# Mutating a minibinder against a diguanylate cyclase

Target, a diguanylate cyclase: MQYVTTPPLSLIAIDLDHFKAINDQYNHQVGDAVLKEFVHLVQKLLRPSDLLSRTGGEEFAVLLPDTDLEEAGQIAERLRQRLEHCVLAVERQQIRVTISLGVAQYHHPNETIKDWFNSADTLLYRAKRNGRNRVEVEPH

Starting minibinder, 66 residues: MTPEEALEELAEEAAREGDSKSEMLRKIRELVPELVGQVDSDDEVYAIRRDALGSYALWLILKAQQ

A model of the two together, with the target as the first chain:
């Protein structure tokens, strides 16, 4: 029985773990190649309706239409696991990198988009503080 | 008109016009010409400021309500 007036919408906030260290150890060319390979990996796992956006130097966001919190958490965990088990062959280097992720669902109608985005950022920060290479999902 | 108002109006227009994902992203790029981050012809990753990403999110919300 359908009782929801709007489809669910979720956001995944993402940072690459220790990306500054990659730039420091190698150079910006290697760092840029890592970001490109990360993007290629993520795009393969997303649907055409999903949006991957780069919101900062090593910061990304994924907007997930028609996706509730449980589903978004599963997508985030798949992204994390895929990258964790991947070796990036870039610029004659073999590099391992992980990501930290914060996952929040939009709570229509009383949540502002700003508050929703901030919730995902807070969860991402928590993932980084709790050891990195992890997904934090908002409590239900 | 403030930039925030312009971004909100853009999302409303895109919803009314039934824009595709590509059309909406093009409108954002035209309004915020400092977009970077297209990786190559097959990977469309936009360097989207948080306010512009908010406009895209508003568009998704409005689309879902039709």
């Amino acid at each position: 029985m359908q009782y929801v007036t709007t489809p669910p919408l979720s956001l995944i906030a993402i940072d690459l773990d220790h990306f500054k260290a990659i730039n420091d150890q190698y150079n910006h060319q290697v760092g840029d190649a890592v970001l490109k390979e990360f993007v290629h990996l993520v795009q393969k796992l997303l649907r055409p309706s999903d949006l991957l956006s780069r919101t900062g130097g090593e910061e990304f966001a994924v907007l997930l239409p028609d996706t509730d919190l449980e589903e978004a958490g599963q997508i985030a965990e798949r992204l994390r696991q895929r990258l964790e088990h991947c070796v990036l062959a870039v610029e004659r280097q073999q590099i391992r990198v992980t990501i930290s992720l914060g996952v929040a669902q939009y709570h229509h109608p009383n949540e502002t988009i700003k508050d929703w985005f901030n919730s995902a950022d807070t969860l991402l920060y928590r993932a980084k503080r709790n050891g990195r290479n992890r997904v934090e999902v908002e409590p239900h | 008109m403030t930039p925030e108002e312009a971004l909100e109006e853009l999302a409303e227009e895109a919803a009314r016009e039934g824009d595709s994902k590509s059309e909406m992203l093009r409108k954002i790029r035209e309004l915020v010409p400092e977009l970077v981050g297209q990786v190559d012809s097959d990977d469309e990753v936009y360097a989207i400021r948080r306010d512009a990403l908010g406009s895209y999110a508003l568009w998704l919300i409005l689309k879902a309500q039709q």

The site centred on a hydrophobic patch of the target, formed by strand residues Leu9, Leu51 and Leu63 and helix residues Ile113 and Phe117, with polar groups around it. The binder laid helix 3 across this patch, while helix 2 reached the target loop around Pro48. All structures and outcomes here were computed, not measured, with each effect judged by comparing predicted interfaces. Each design was made from the best one so far, called the incumbent.

## K21P

Binder Lys21, in helix 2, hydrogen-bonded to the backbone of target Pro48 and Asp50. With K21P, predicted binding deteriorated, and the starting design remained the incumbent. The proline rested against target Ser49, the pose shifted, and binder Tyr46 lost its backbone hydrogen bonds to the target. Proline cannot donate hydrogen bonds, which may have loosened the hold on the loop.

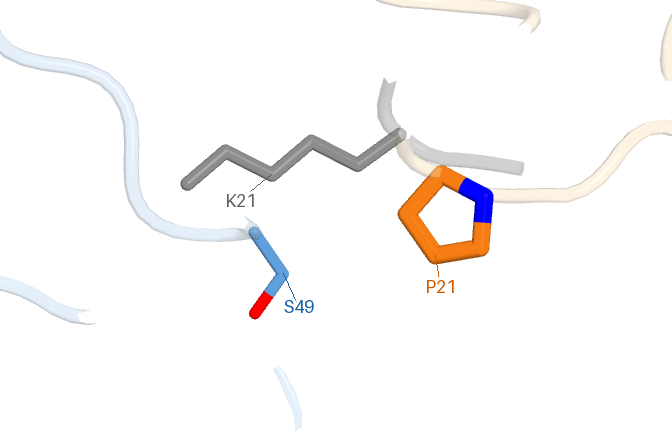
K21P near target Ser49, with the old binder laid onto the new pose (old side chain gray, new one orange, target residues blue). Throughout, dashed lines are the polar contacts of just the one model drawn; only those that persist from model to model count as bonds in the text.

## D42E, R49H and W59F

None of these helix 3 positions steadily touched the target. Together, the mutations were predicted to benefit binding, and all three were carried forward. The new side chains made no steady contact either, but binder Asp40 gained a salt bridge with target Lys36, and binder Val45 met target Gln43. The benefit may have been indirect, and it cannot be assigned to any one mutation.

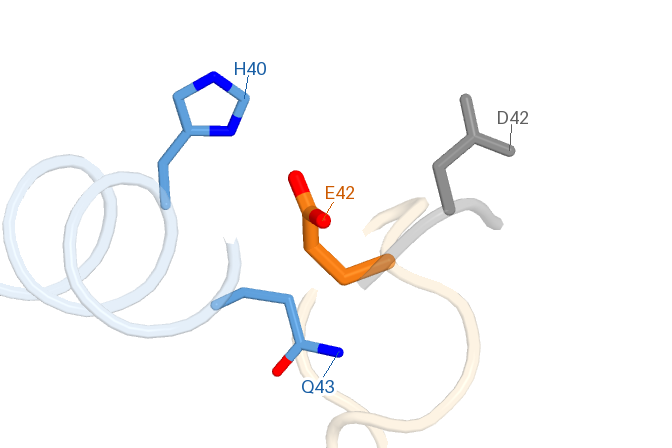
D42E, shown with target His40 and Gln43.

## L53A

Binder Leu53, in helix 3, lay against target Leu63 and Phe117. Predicted affinity after L53A stood far below the incumbent's. Alanine reached only the phenylalanine, and binder Tyr46 and Ile48 lost their backbone hydrogen bonds with target Arg54. The shorter side chain probably left a hollow at the centre of the interface.

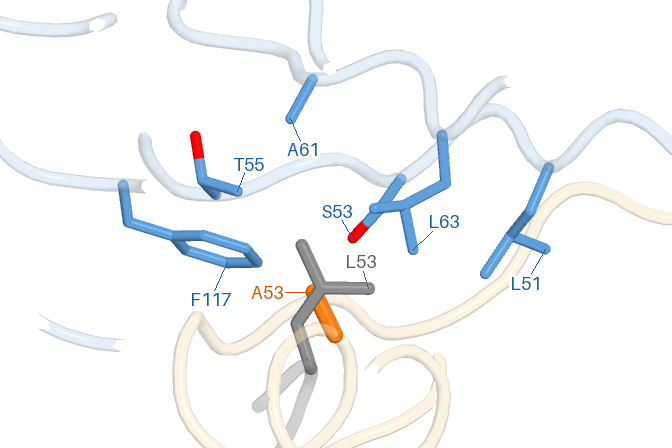
L53A among target Leu51, Ser53, Thr55, Ala61, Leu63 and Phe117.

## A57P

One helical turn along, binder Ala57 touched target Leu63, Ile113 and Phe117. The A57P mutation seemed to hurt predicted binding badly. No reliable pose emerged. Proline lacks the backbone NH that a helix depends on, so it may have distorted helix 3 where it crossed the patch.

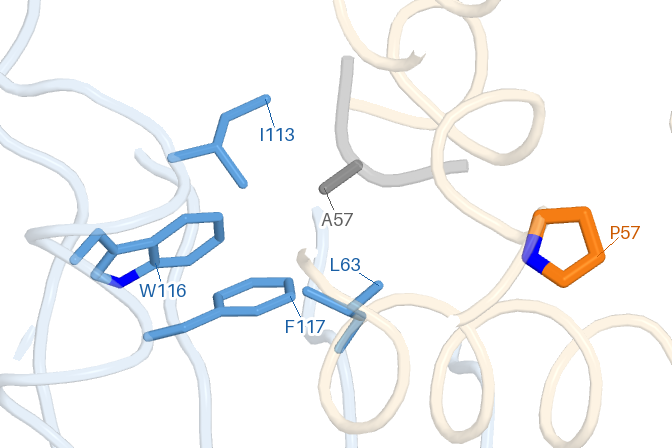
A57P laid onto the earlier pose, with target Leu63, Ile113, Trp116 and Phe117.

## Y46F

Binder Tyr46 shared a backbone-to-backbone hydrogen bond with target Arg54. Set against the incumbent, Y46F was about the same in computed binding, and tyrosine stayed. The backbone bond survived, although binder Asp40 lost its salt bridge with target Lys36. The tyrosine hydroxyl apparently contributed little in this pose.

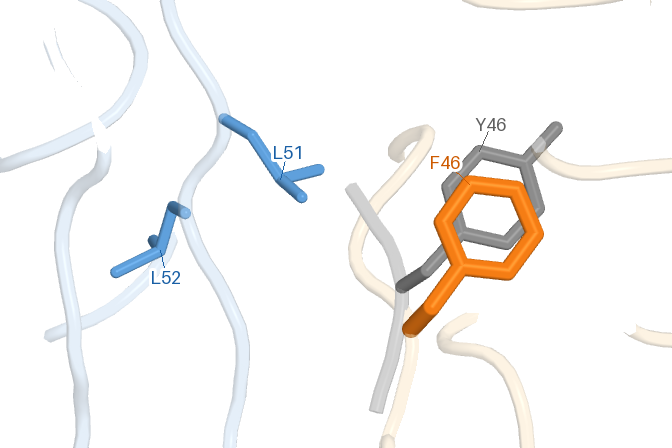
Y46F beside target Leu51 and Leu52.

## L53S

This design put serine in place of the binder leucine that contacted target Leu63 and Phe117. In predicted binding, L53S was a large step backward. The binder could not be placed with confidence. Serine is small and polar, so it presumably neither filled the space nor suited the nonpolar surroundings.

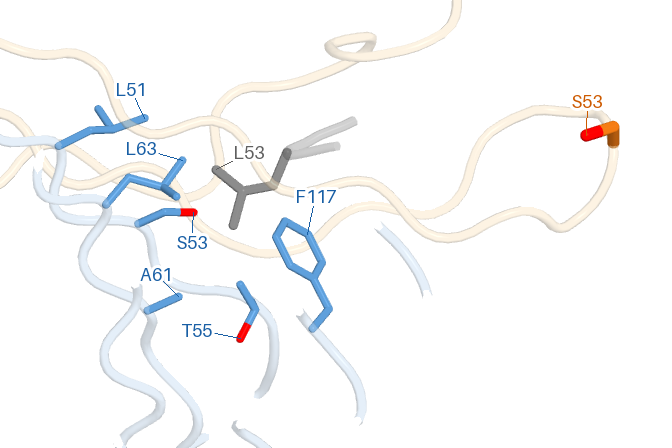
L53S laid onto the earlier pose, with target Leu51, Ser53, Leu63 and Phe117 among its neighbours.

## I61V

Binder Ile61, late in helix 3, touched target Leu9, Tyr106 and Ile113. With I61V, modelled binding improved, and this design became the incumbent. Valine kept the first two contacts, while binder Ala64 gained packing against target Leu9 and binder Gln65 against target His108. Removing one carbon may have let the end of the helix settle closer.

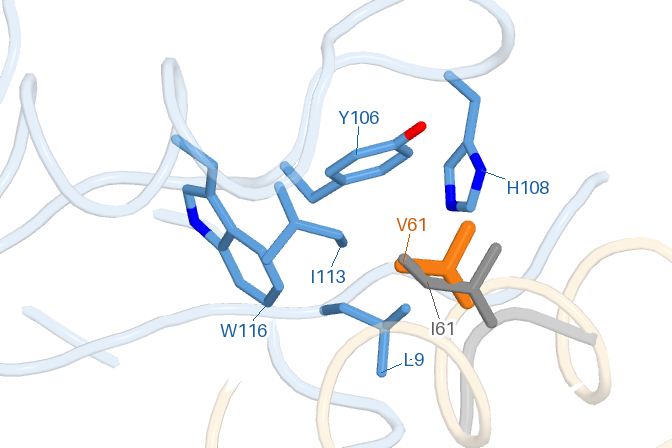
I61V with target Leu9, Tyr106, His108, Ile113 and Trp116.

## D43K

Binder Asp43, early in helix 3, touched target Val39 and hydrogen-bonded to target His40 and, through backbone, to target Gln43. D43K was predicted to be detrimental to binding. Only the backbone bond remained, and binder Leu58 lost contact with target Ile113. Lysine's charged amine cannot accept a hydrogen bond as a carboxylate can, which may explain the decline.

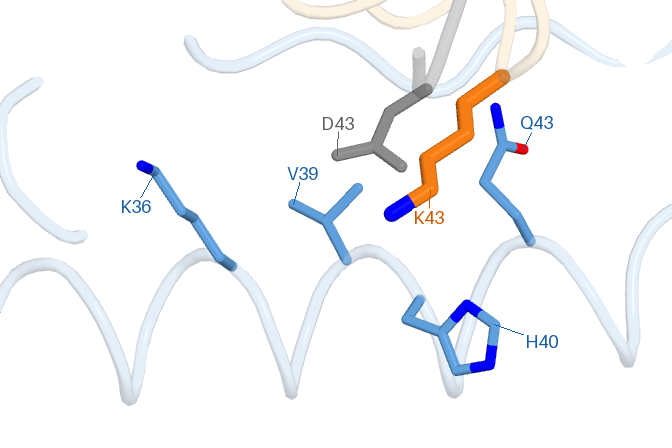
D43K with target Lys36, Val39, His40 and Gln43.

## Y56R

Binder Tyr56, in helix 3, covered target Leu51 and Leu63. Expected affinity after Y56R fell far below the incumbent's. The prediction gave no dependable pose. A broad aromatic ring suits a pair of leucines, whereas arginine probably brought a charge that was costly to bury there.

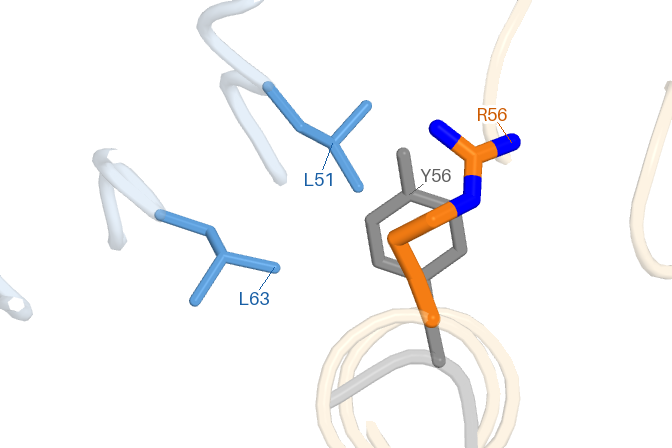
Y56R beside target Leu51 and Leu63.

## D43H

Here histidine replaced the binder aspartate that engaged target Val39, His40 and Gln43. The mutation appeared to do great harm to modelled binding. The binder's placement became uncertain. Both replacements for Asp43 removed a negative charge and added bulk, suggesting that a small acid suited this spot, though the contacts did not explain why histidine cost more.

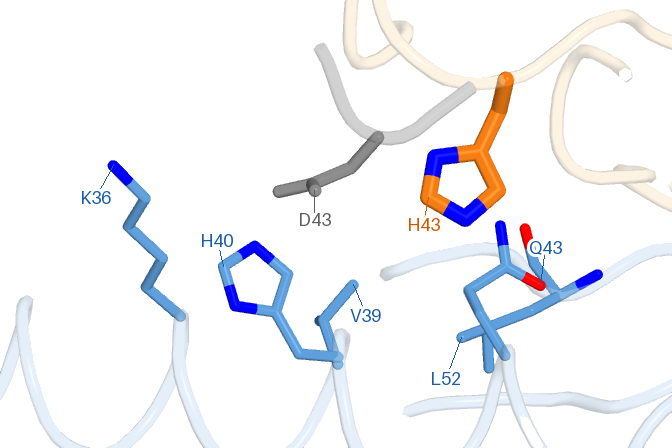
D43H laid onto the earlier pose, with target Lys36, Val39, His40, Gln43 and Leu52.

## R50F

Binder Arg50, in helix 3, formed a salt bridge with target Asp121. Compared with the incumbent, R50F was far inferior in predicted binding. The ring found target Thr55 and Phe117, but the salt bridge vanished, and binder Asp43 and Tyr46 each lost a backbone hydrogen bond. New hydrophobic contact apparently could not make up for the charge pair.

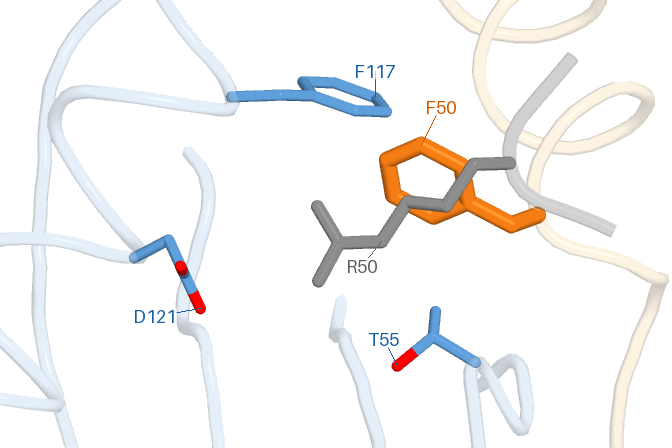
R50F with target Thr55, Phe117 and Asp121.

## A47S, L53V and A57S

Binder Ala47 only grazed target Arg54, while binder Leu53 and Ala57 both sat against target Leu63 and Phe117, the alanine also reaching target Ile113. In computed binding, the combination was a major setback. No trustworthy pose was found. Valine is shorter than leucine and less suited to helices, and serine at 57 would put a hydroxyl on the hydrophobic patch, but the three effects could not be separated.

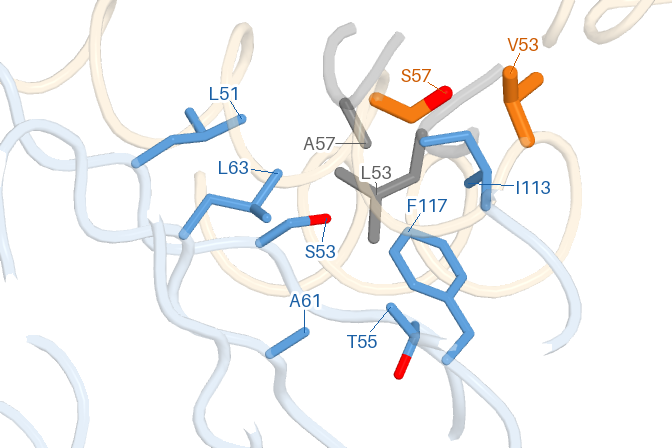
L53V and A57S laid onto the earlier pose, with target residues including Leu51, Leu63, Ile113 and Phe117.

## Q65H

Binder Gln65, near the C-terminus, leaned on target His108 and hydrogen-bonded to it. With Q65H, predicted binding weakened. Histidine kept both interactions and added target Thr6, but binder Val61 and Ala64 lost target Leu9, and binder Leu58 lost target Ile113. Accommodating the ring may have disturbed packing further along the helix.

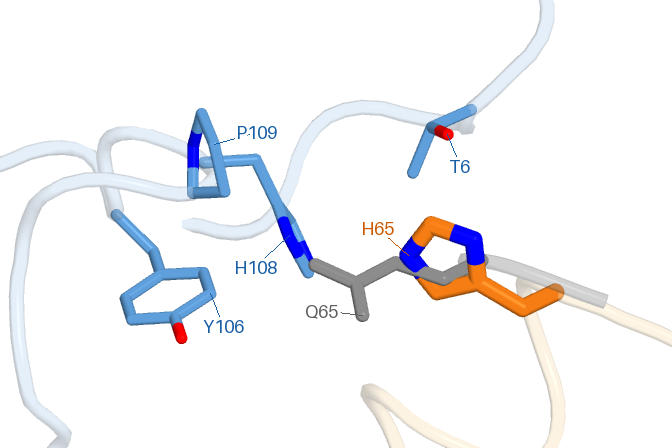
Q65H with target Thr6, Tyr106, His108 and Pro109.

## K21E

In the incumbent, binder Lys21 bonded to the backbone of target Pro48 and Asp50 and touched target Leu51. K21E was predicted to be highly detrimental to binding. Glutamate made no lasting contact, and binder Val61, Ala64 and Gln65 also lost interactions. Like proline, its side chain cannot donate hydrogen bonds to backbone carbonyls, and nearby target acids may have repelled it.

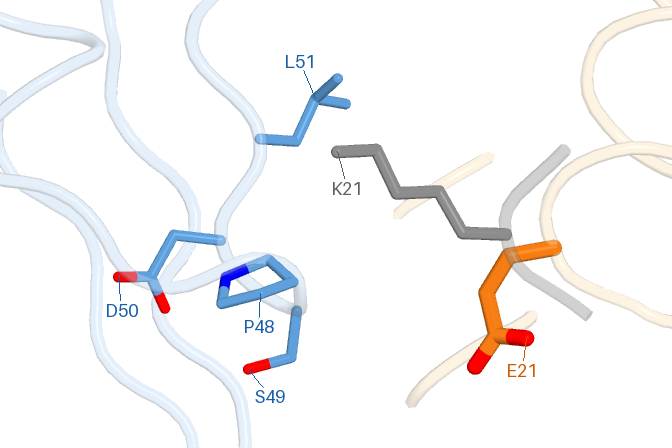
K21E with target Pro48, Ser49, Asp50 and Leu51.

## L58W

Binder Leu58, in helix 3, touched target Ile113. Modelled affinity after L58W stood roughly level with the incumbent's, so leucine stayed. Tryptophan made the same contact and no others, suggesting that this position had room for extra bulk but little use for it.

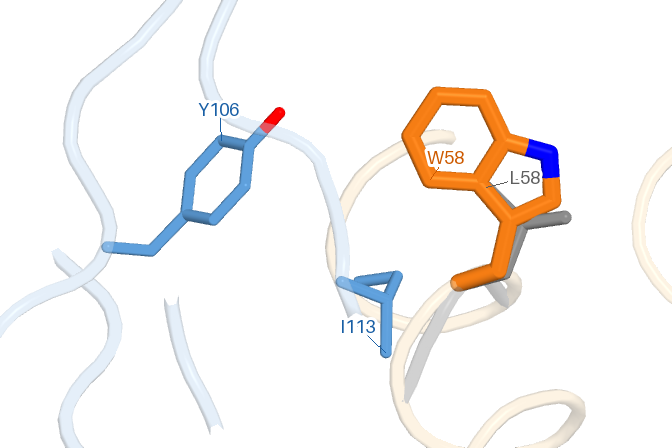
L58W near target Tyr106 and Ile113.

## G37A

Binder Gly37, in helix 2, had no stable contact with the target. G37A seemed to help predicted binding and was carried forward. Alanine had no stable contact either, but the pose shifted. Binder Lys21 exchanged its bonds to the target backbone for a salt bridge with target Asp66 and packing against target Pro65. Binder Leu25 gained target Ser49, while binder Asp43 lost target Val39. Alanine favors helices more than glycine does, so it may have acted through the binder's own shape.

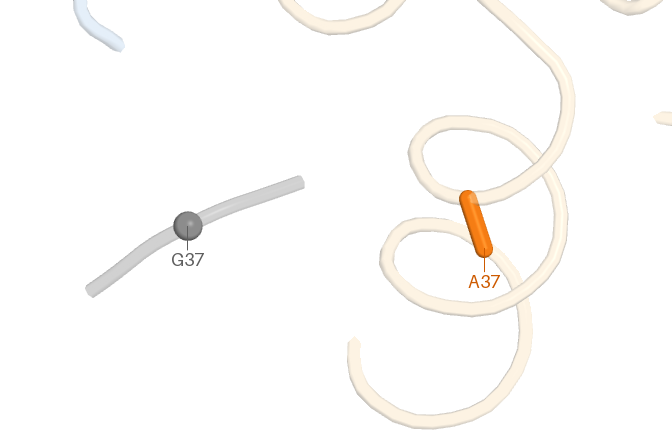
G37A, with the old binder laid onto the new pose and no target residue near enough to draw.

## V61T

Binder Val61 now rested against target Tyr106. Set against the incumbent, V61T was essentially indistinguishable in predicted binding, and valine stayed. Threonine touched target His108 instead, and binder Leu58 lost target Ile113. Threonine has much the same shape as valine, so size may have mattered more than polarity here.

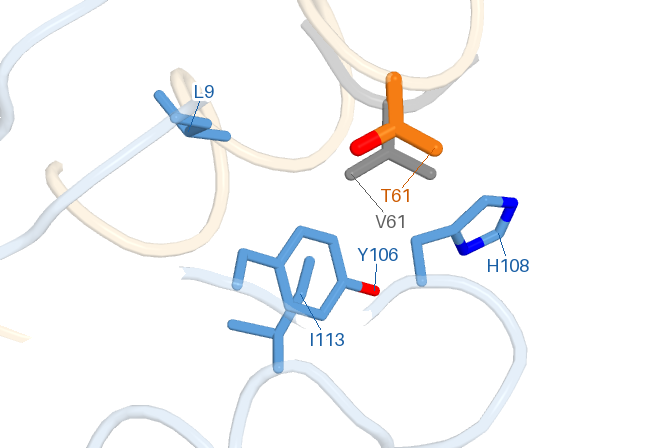
V61T with target Leu9, Tyr106, His108 and Ile113.

## The resulting design and the target's preferences

Best design overall: MTPEEALEELAEEAAREGDSKSEMLRKIRELVPELVAQVDSEDEVYAIHRDALGSYALFLVLKAQQ

It carried D42E, R49H, W59F, I61V and G37A, and was predicted to bind far better than the starting design, with a confidently modelled interface. Of the mutated positions, only 61 steadily touched the target.

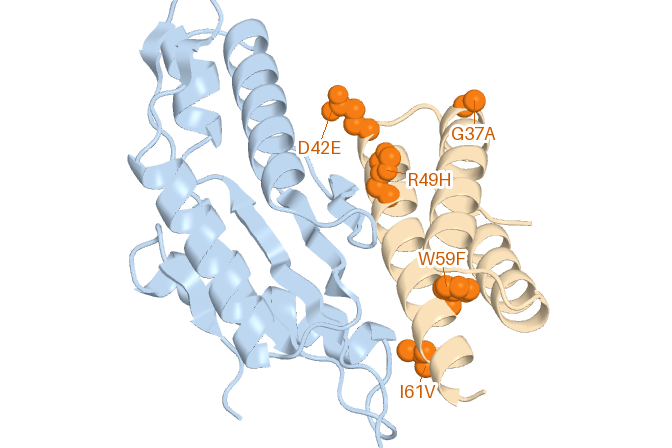
The final complex, with the target pale blue, the binder pale orange and side chains that differ from the start as orange spheres.

The predictions favor a helix that presents a well-fitted nonpolar face to target Leu51, Leu63, Ile113 and Phe117. On the binder, that means leucine at 53, an aromatic ring such as tyrosine at 56 and alanine at 57. Binder Leu25 and Leu60 extended this face, though neither was varied. Position 58 tolerated a larger hydrophobe, while 61 did best with compact valine or threonine.

Around the patch, the predictions favor positive side chains facing the target's acids: binder Arg50 with target Asp121, and binder Lys21 with target Asp66. Binder Tyr46 ended up against target Arg54 through Gly57, and phenylalanine was tested there only before the pose changed. In that earlier pose, aspartate was also preferred at binder position 43 and glutamine at 65.

On the binder, the predictions argue against proline at 21 or 57, a small side chain at 53, arginine at 56, an acid at 21, and trading the salt bridge at 50 for an aromatic ring. They favor keeping the central contacts intact while exploring modest changes around them, including at positions that do not touch the target.